The binder covers a mostly helical face of its target, a DUF305 domain-containing protein from Actinomycetota, along with a short loop beside it. The binder is a 67-residue minibinder that lays two helices against this surface. All structures and effects on binding here are a model's predictions, and none is measured.

Target sequence: MKRTLAAFALVLAIGCSGDAMTSGGSDLFNEADVEFVQGMIPHHEDAIRMADMVTSSAVSAATADLVSDIRAAQEPEIAQMRGLLSQWGVEENPHAMHMMDDASMHGMMTQDDYRALESAVGVAFERMWLEMMIEHHQGAVQMSEVVLADGKHPVVRELATAIASVQRDEISRMTALLDKL

Starting binder: SDEEVYRRWLAGRMKRAREILERREREGDPKAVAEAERKLSELRQLARDLPVSHRFARKIGALLRRA

Backbone model:
């Protein structure tokens, strides 16, 4: 699993086949595809903010390595999603999760969550961070499952598959780290 | 203390999850209700799995009943 060819393959597949051959056909998308992309961008930005709260002295080395992996995956996926919206002529919606009073059901951090994490130190910080990120990943998996069921766009399907697969694996890694705290 | 920060955080999350469940029950979407029930169940499991101390266990129990 450390050779995540899925992430590289997704990028290569999109880059190799999407732009030259499929411009008309690649416009087949629906409301579920748009909702996924519009929601997943701010969801990923939330993950970056969470990762940026971690210093290597605040957590175990194993947790710091995982945080680095999580952070590194977010920006390329955001760029891909922004590219899709631009292709579709659809605006970003920084409030996509806000329309749902239930942002926390998708694992988004509330202001109270950020305040709690900012006031935590040591093992409490690491435990809370891991638990919050597990819930955040579970939200991304759920959003990916919805668009895999209801969406039409092939690039969105590949991205959602990759997100679900990688983030399930990261949930297992974070759960193992929590068990050792 | 770190334990108090964590306990307060978990109680707040449970309170919010309960409020979301109650709203979704009023709205009547079975899939949305099931999602909220699963989340609340997961938070209850976290509360049951907390390390035990006499003051900690009593404090958490009181907070969860109010949430």

Each mutant is built on and compared with the baseline, the best design so far. Edits always refer to the binder.

Briefly, what does W9R/I20Y do to binding? It is predicted to impair it greatly. In the binder's first helix, W9 hydrogen-bonds to target D113 and rests against A116, M128 and M132, while I20 touches target D102 and M105. The model cannot place the mutant reliably, so neither edit can be singled out.

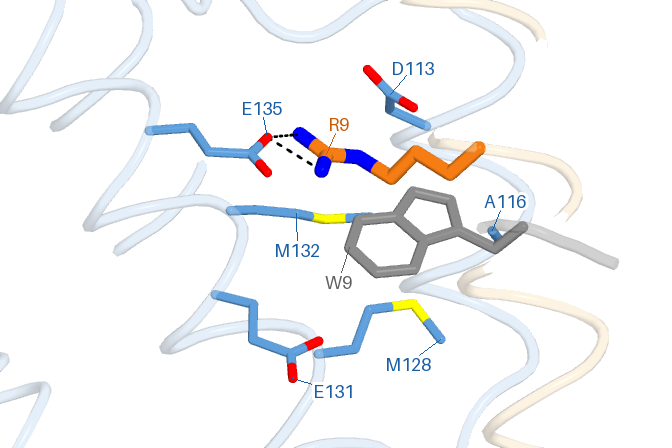
W9R is shown near target D113, M128, M132 and E135, with the old side chain gray, the new one orange and target residues blue. Dashes in these pictures mark polar contacts in a single prediction; some don't hold up in repeat predictions, and the text doesn't count them.

Is R16Q/R24V worth pursuing for binding? No, it is predicted to bind worse. Binder R16 lies against T110 in the target's loop, and binder R24 forms a salt bridge with target D102. The mutant's placement is uncertain, but losing two positive charges beside an acidic surface plausibly costs attraction.

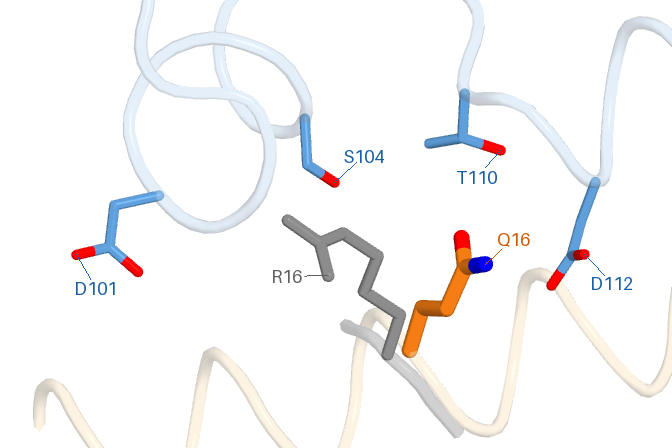
R16Q is shown with target D101, S104, T110 and D112.

Does W9L/R13T damage the interface? Yes, predicted binding suffers badly. Leucine cannot make W9's hydrogen bond to target D113, and short, neutral threonine cannot replace R13's salt bridges to target D113 and E135. No dependable binding position emerges, perhaps because those acids lose their partners.

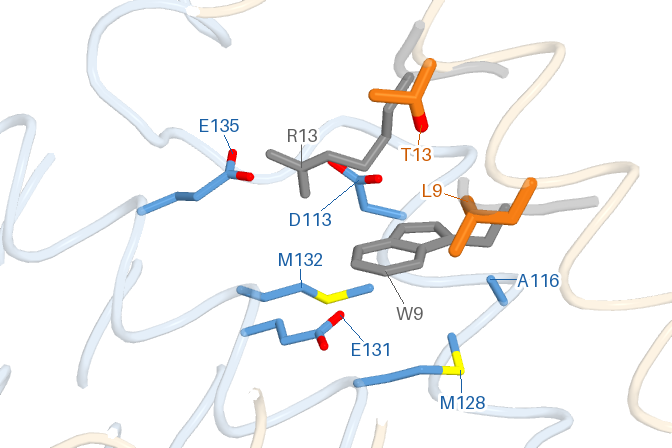
W9L/R13T is overlaid on the baseline's pose beside target D113, M128, M132 and E135.

Is V5A/A36I bad news for binding? Yes, the prediction is weaker. Binder V5 nestles against target A120 and M128, and A36, in the second helix, only grazes target M105. Alanine may offer too little nonpolar surface at position 5, though the new arrangement is too uncertain to tell.

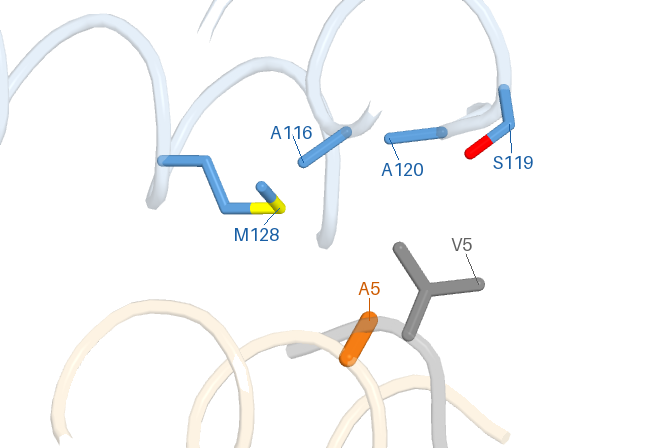
V5A is shown with target A116, A120 and M128.

Which way does binding move with W9R/E37R? Sharply upward in the prediction, making this the new baseline. Binder R9 still touches target D113 and M132, gives up A116 and M128, and forms salt bridges with D113 and E135. The binder shifts: its R24, K31 and R38 gain bridges to target D101, D150 and E145, respectively, while its Y6 loses a hydrogen bond to target E131.

Binder R37 has no lasting contact, but reversing that charge may help on an acidic target. Since W9R also appears in the poorly ranked W9R/I20Y, its partner edit evidently matters.

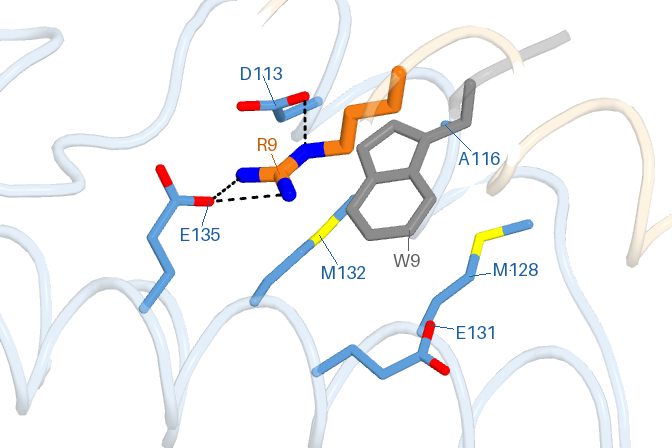
W9R is shown among target D113, M128, M132 and E135.

What about A17S/I20Y and binding? The pair is predicted to impair it severely. In the first helix, A17 has no regular target contact, whereas I20 now sits against target D101 and M105. The model finds no convincing fit. Tyrosine may be too bulky here, although serine's weaker helix preference could also contribute.

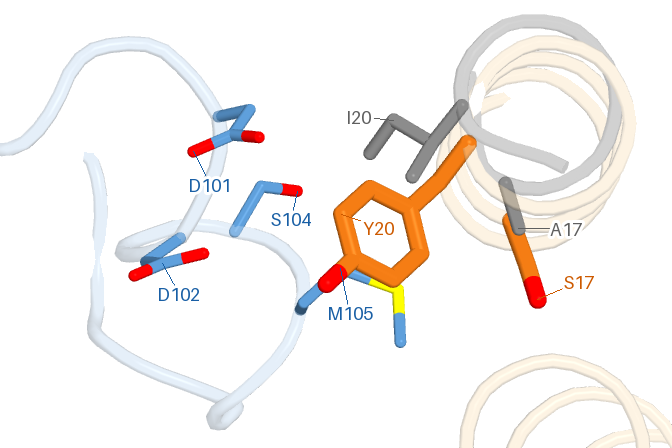
A17S/I20Y is shown near target D101, D102, S104 and M105.

Does R23K/E42L merit pursuing? No, its predicted binding is much worse. Binder R23 bridges to target D101, but the shorter lysine hardly reaches it. Binder L42 touches target Q138 as glutamate did, and binder Y6 regains its hydrogen bond to target E131. The lost bridge is a plausible cause, though the edits are not separated.

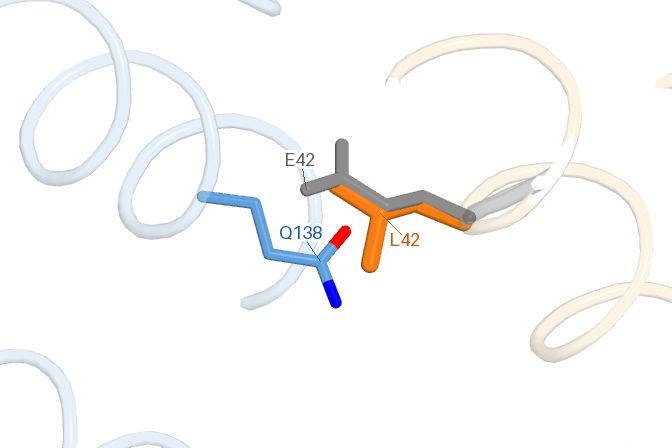
E42L is shown beside target Q138.

Can you tell me whether Y6R/I20Y harms the interface? Yes, binding is expected to suffer. Binder R6 turns a simple contact with target E131 into a salt bridge, but approaches the positive target R127. Binder Y20 touches target D102 as well as D101 and M105.

The binder moves and gains contacts with target D102, S104 and M105, yet its R24 and R38 lose their bridges and its K39 loses a hydrogen bond to the backbone of target S104. Tyrosine's bulk may be displacing it.

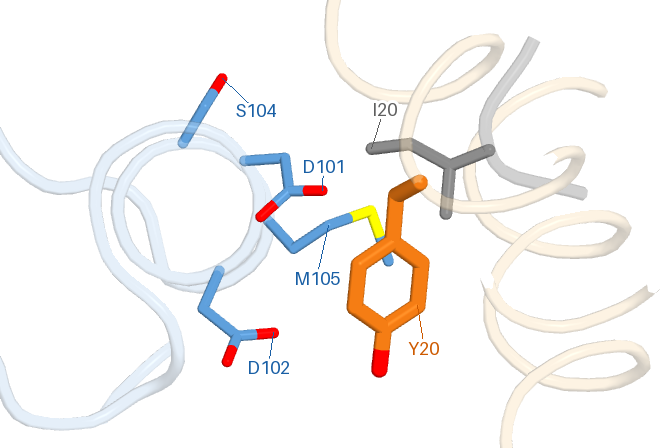
I20Y is shown with target D101, D102, S104 and M105.

May I ask whether V5A/R24E is bad news? Yes, very bad news for predicted binding. Alanine trims the side chain resting on target M128, and glutamate puts a negative charge where binder R24 pairs with target D101. Repulsion is a reasonable guess, but the mutant has no trustworthy placement to confirm it.

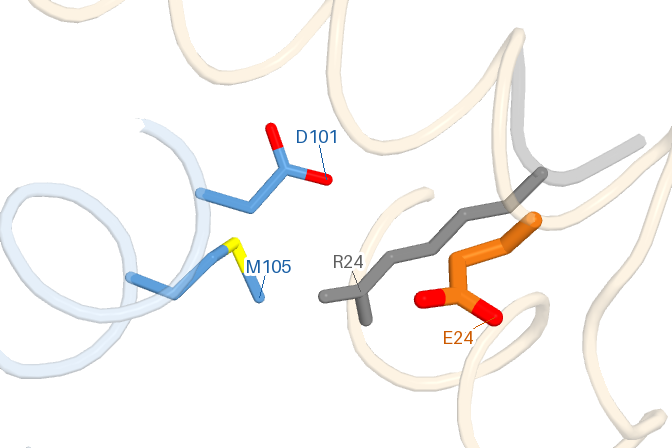
R24E is superimposed on the baseline's pose near target D101 and M105.

In which direction does V5T/I20K take binding? Steeply downward, the model predicts, leaving the binding position unresolved. Both edits make nonpolar side chains polar, one against target M128 and the other against D101 and M105. Lysine might suit the aspartate, but the methionines probably prefer hydrophobic neighbors.

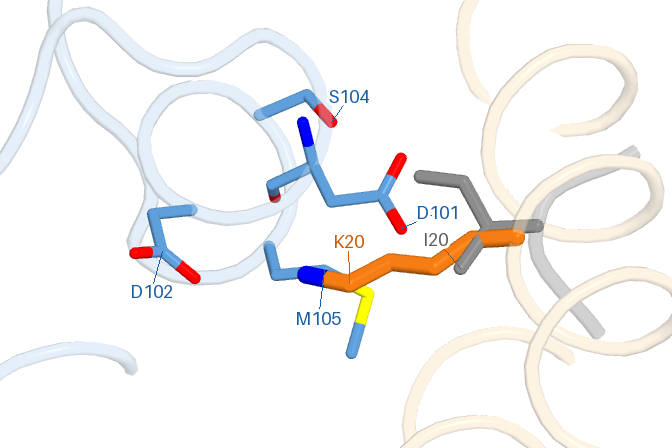
I20K is laid over the baseline's pose with target D101, D102 and M105.

In short, how does R13K/R23W affect binding? It greatly impairs it in the prediction. Binder R13 bridges to target E135, and binder R23 to target D101. Lysine keeps the first charge, while tryptophan replaces the second with a bulky ring that cannot form a salt bridge. Where the mutant would sit is unclear.

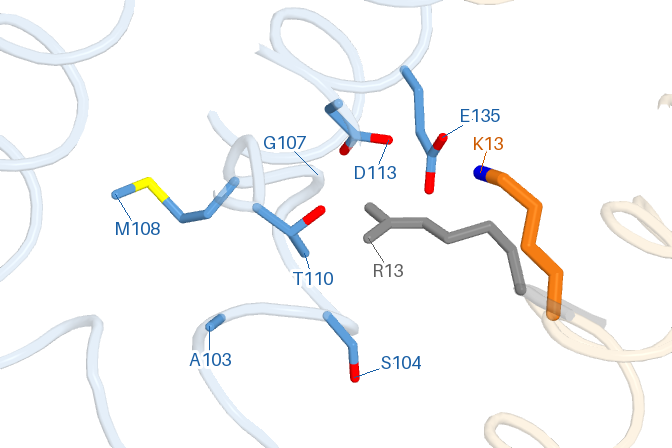
R13K is overlaid on the baseline's pose near target M108, D113 and E135.

Is Y6F/R38Y worth taking further? No, it is modelled as binding worse. Binder F6 touches target E131 as tyrosine did. In the second helix, Y38 trades arginine's bridge to target E145 for contact with Q142, and binder R9 no longer presses against target D113. The missing charge pair seems the likelier cost.

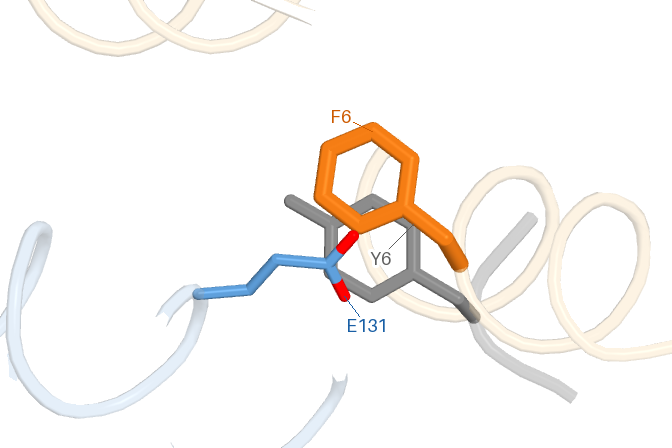
Y6F is shown beside target E131.

Does R9K/E42A hurt the interface? Yes, computed binding suffers heavily, and the model cannot settle on an arrangement. Binder R9 bridges both target D113 and E135, which lysine's single amino group may manage less well than arginine's broad tip. Alanine at 42 also removes most of the side chain touching target Q138.

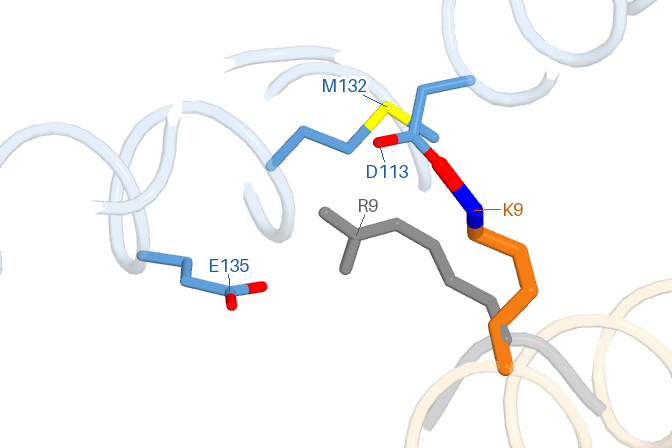
R9K is shown with target D113, M132 and E135.

Would K39V/L50I be bad news for binding? Yes, it is predicted to be far weaker. Binder K39 hydrogen-bonds to the backbone of target S104, lies against M105 and bridges to E135. Valine lacks that reach and charge. Binder L50, in a loop, only brushes target E131, so K39V is the stronger suspect, though the mutant cannot be placed with confidence.

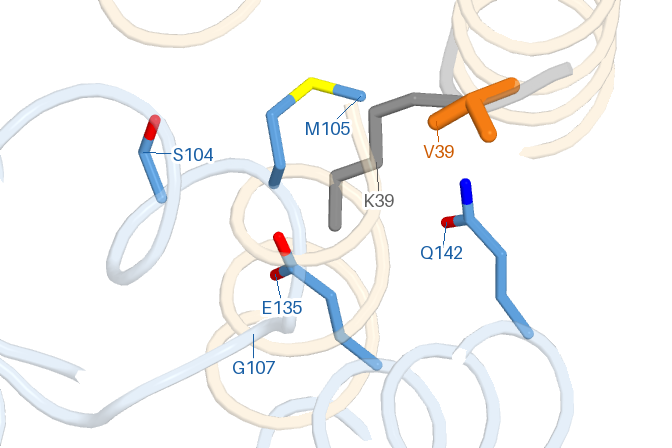
K39V is superimposed on the baseline's pose near target S104, M105 and E135.

Where does R9L/K39M send binding? Far downward in the prediction, with no reliable docking position. Leucine and methionine could suit target M132 and M105, but neither can pair with an acid. Target E135 loses two of its three positive partners and D113 loses its bridge to binder R9, which probably explains the drop.

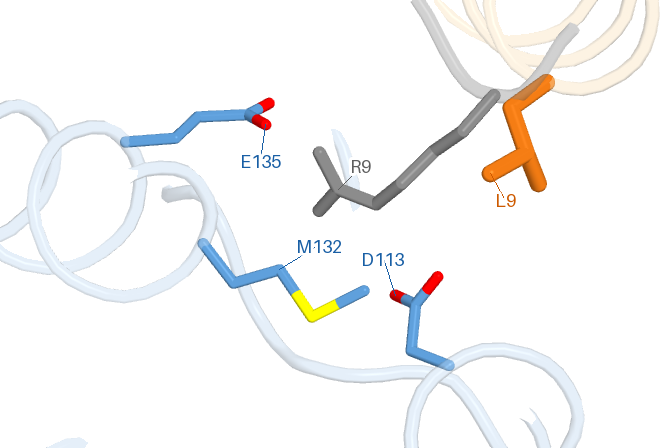
R9L is laid over the baseline's pose beside target D113, M132 and E135.

Briefly, what does R13K/E42Q mean for binding? A large predicted loss. Binder K13 keeps the bridge to target E135 and adds one to D113, while binder Q42 still touches target Q138. However, binder R9 loses its bridge to target E135, and binder R38 its bridge to E145. These conservative edits may disturb the wider network, though the local contacts do not explain so large a fall.

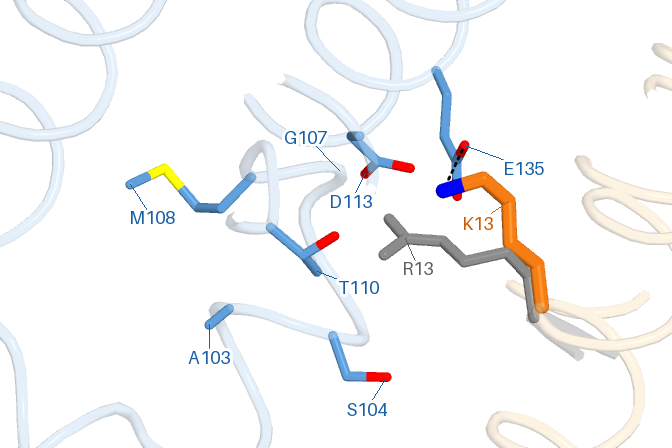
R13K is shown with target M108, D113 and E135.

Is Y6R/E27K worth pursuing for binding? Yes, it is predicted to bind far better and becomes the baseline. Where tyrosine only touched target E131, binder R6 forms a salt bridge with it and also lies along M128 and R127, despite the latter's like charge. Binder K27, in the first helix, makes no persistent contact but may add long-range attraction. Neither edit is tested alone, although the contrast with Y6R/I20Y casts further suspicion on tyrosine at 20.

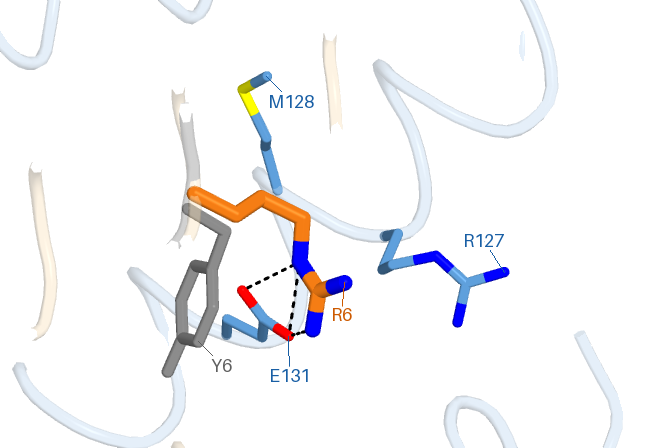
Y6R is shown with target R127, M128 and E131.

Does L10I/L46F damage the interface? Yes, binding is expected to suffer. Binder I10 loses leucine's faint touch on target E131, while F46, in the second helix, contacts target E131 as well as I134. Binder D2 gains a bridge to target R127, but binder K39 loses its hydrogen bond to target S104, and both K39 and binder L43 stop packing against target E135. The larger ring may nudge the second helix out of place.

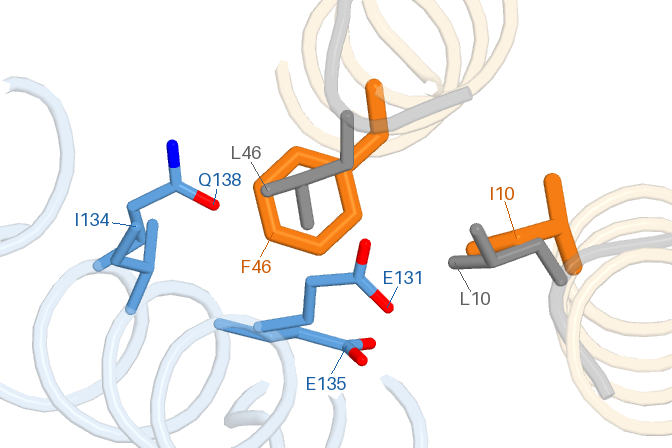
L10I/L46F is shown with target E131, I134, E135 and Q138.

The best design overall carries Y6R/W9R/E27K/E37R. It has a confidently modelled interface and is predicted to bind far better than the starting binder.

Final binder: SDEEVRRRRLAGRMKRAREILERRERKGDPKAVAEARRKLSELRQLARDLPVSHRFARKIGALLRRA

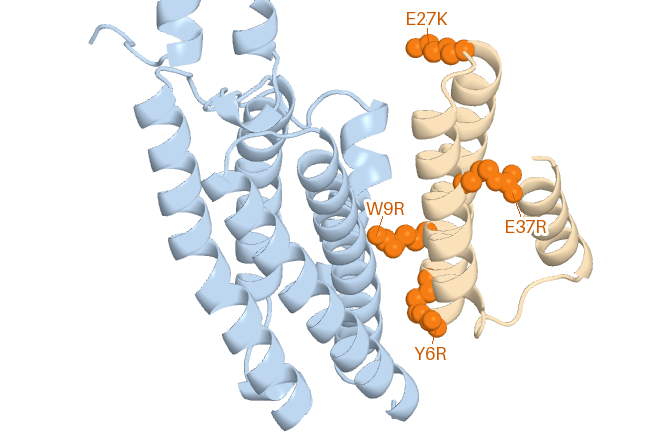
The final complex shows the target in pale blue, the binder in pale orange and the changed side chains as orange spheres.

What does this target want from a binder? The predictions favor long, positive side chains facing its acids. At the center, binder R9 and R13 pair with target D113 and E135, while binder K39 joins E135 and the backbone of S104. Around them, binder R6 meets target E131, and binder R16 and R23 meet D101. Along the second helix, binder K31, R38 and R48 reach target D150, E145 and D179. Moderately sized nonpolar residues fill the gaps: binder V5 on target M128, I20 on M105 and L46 on I134. Positive charges at binder positions 27 and 37 may help from a distance.

The predictions argue against removing or reversing the positive charges, replacing arginine with lysine at binder positions 9, 13 or 23, shrinking V5, making V5 or I20 polar, or putting aromatic rings at 20 or 46. Every mutant combines two edits, so each preference remains an inference.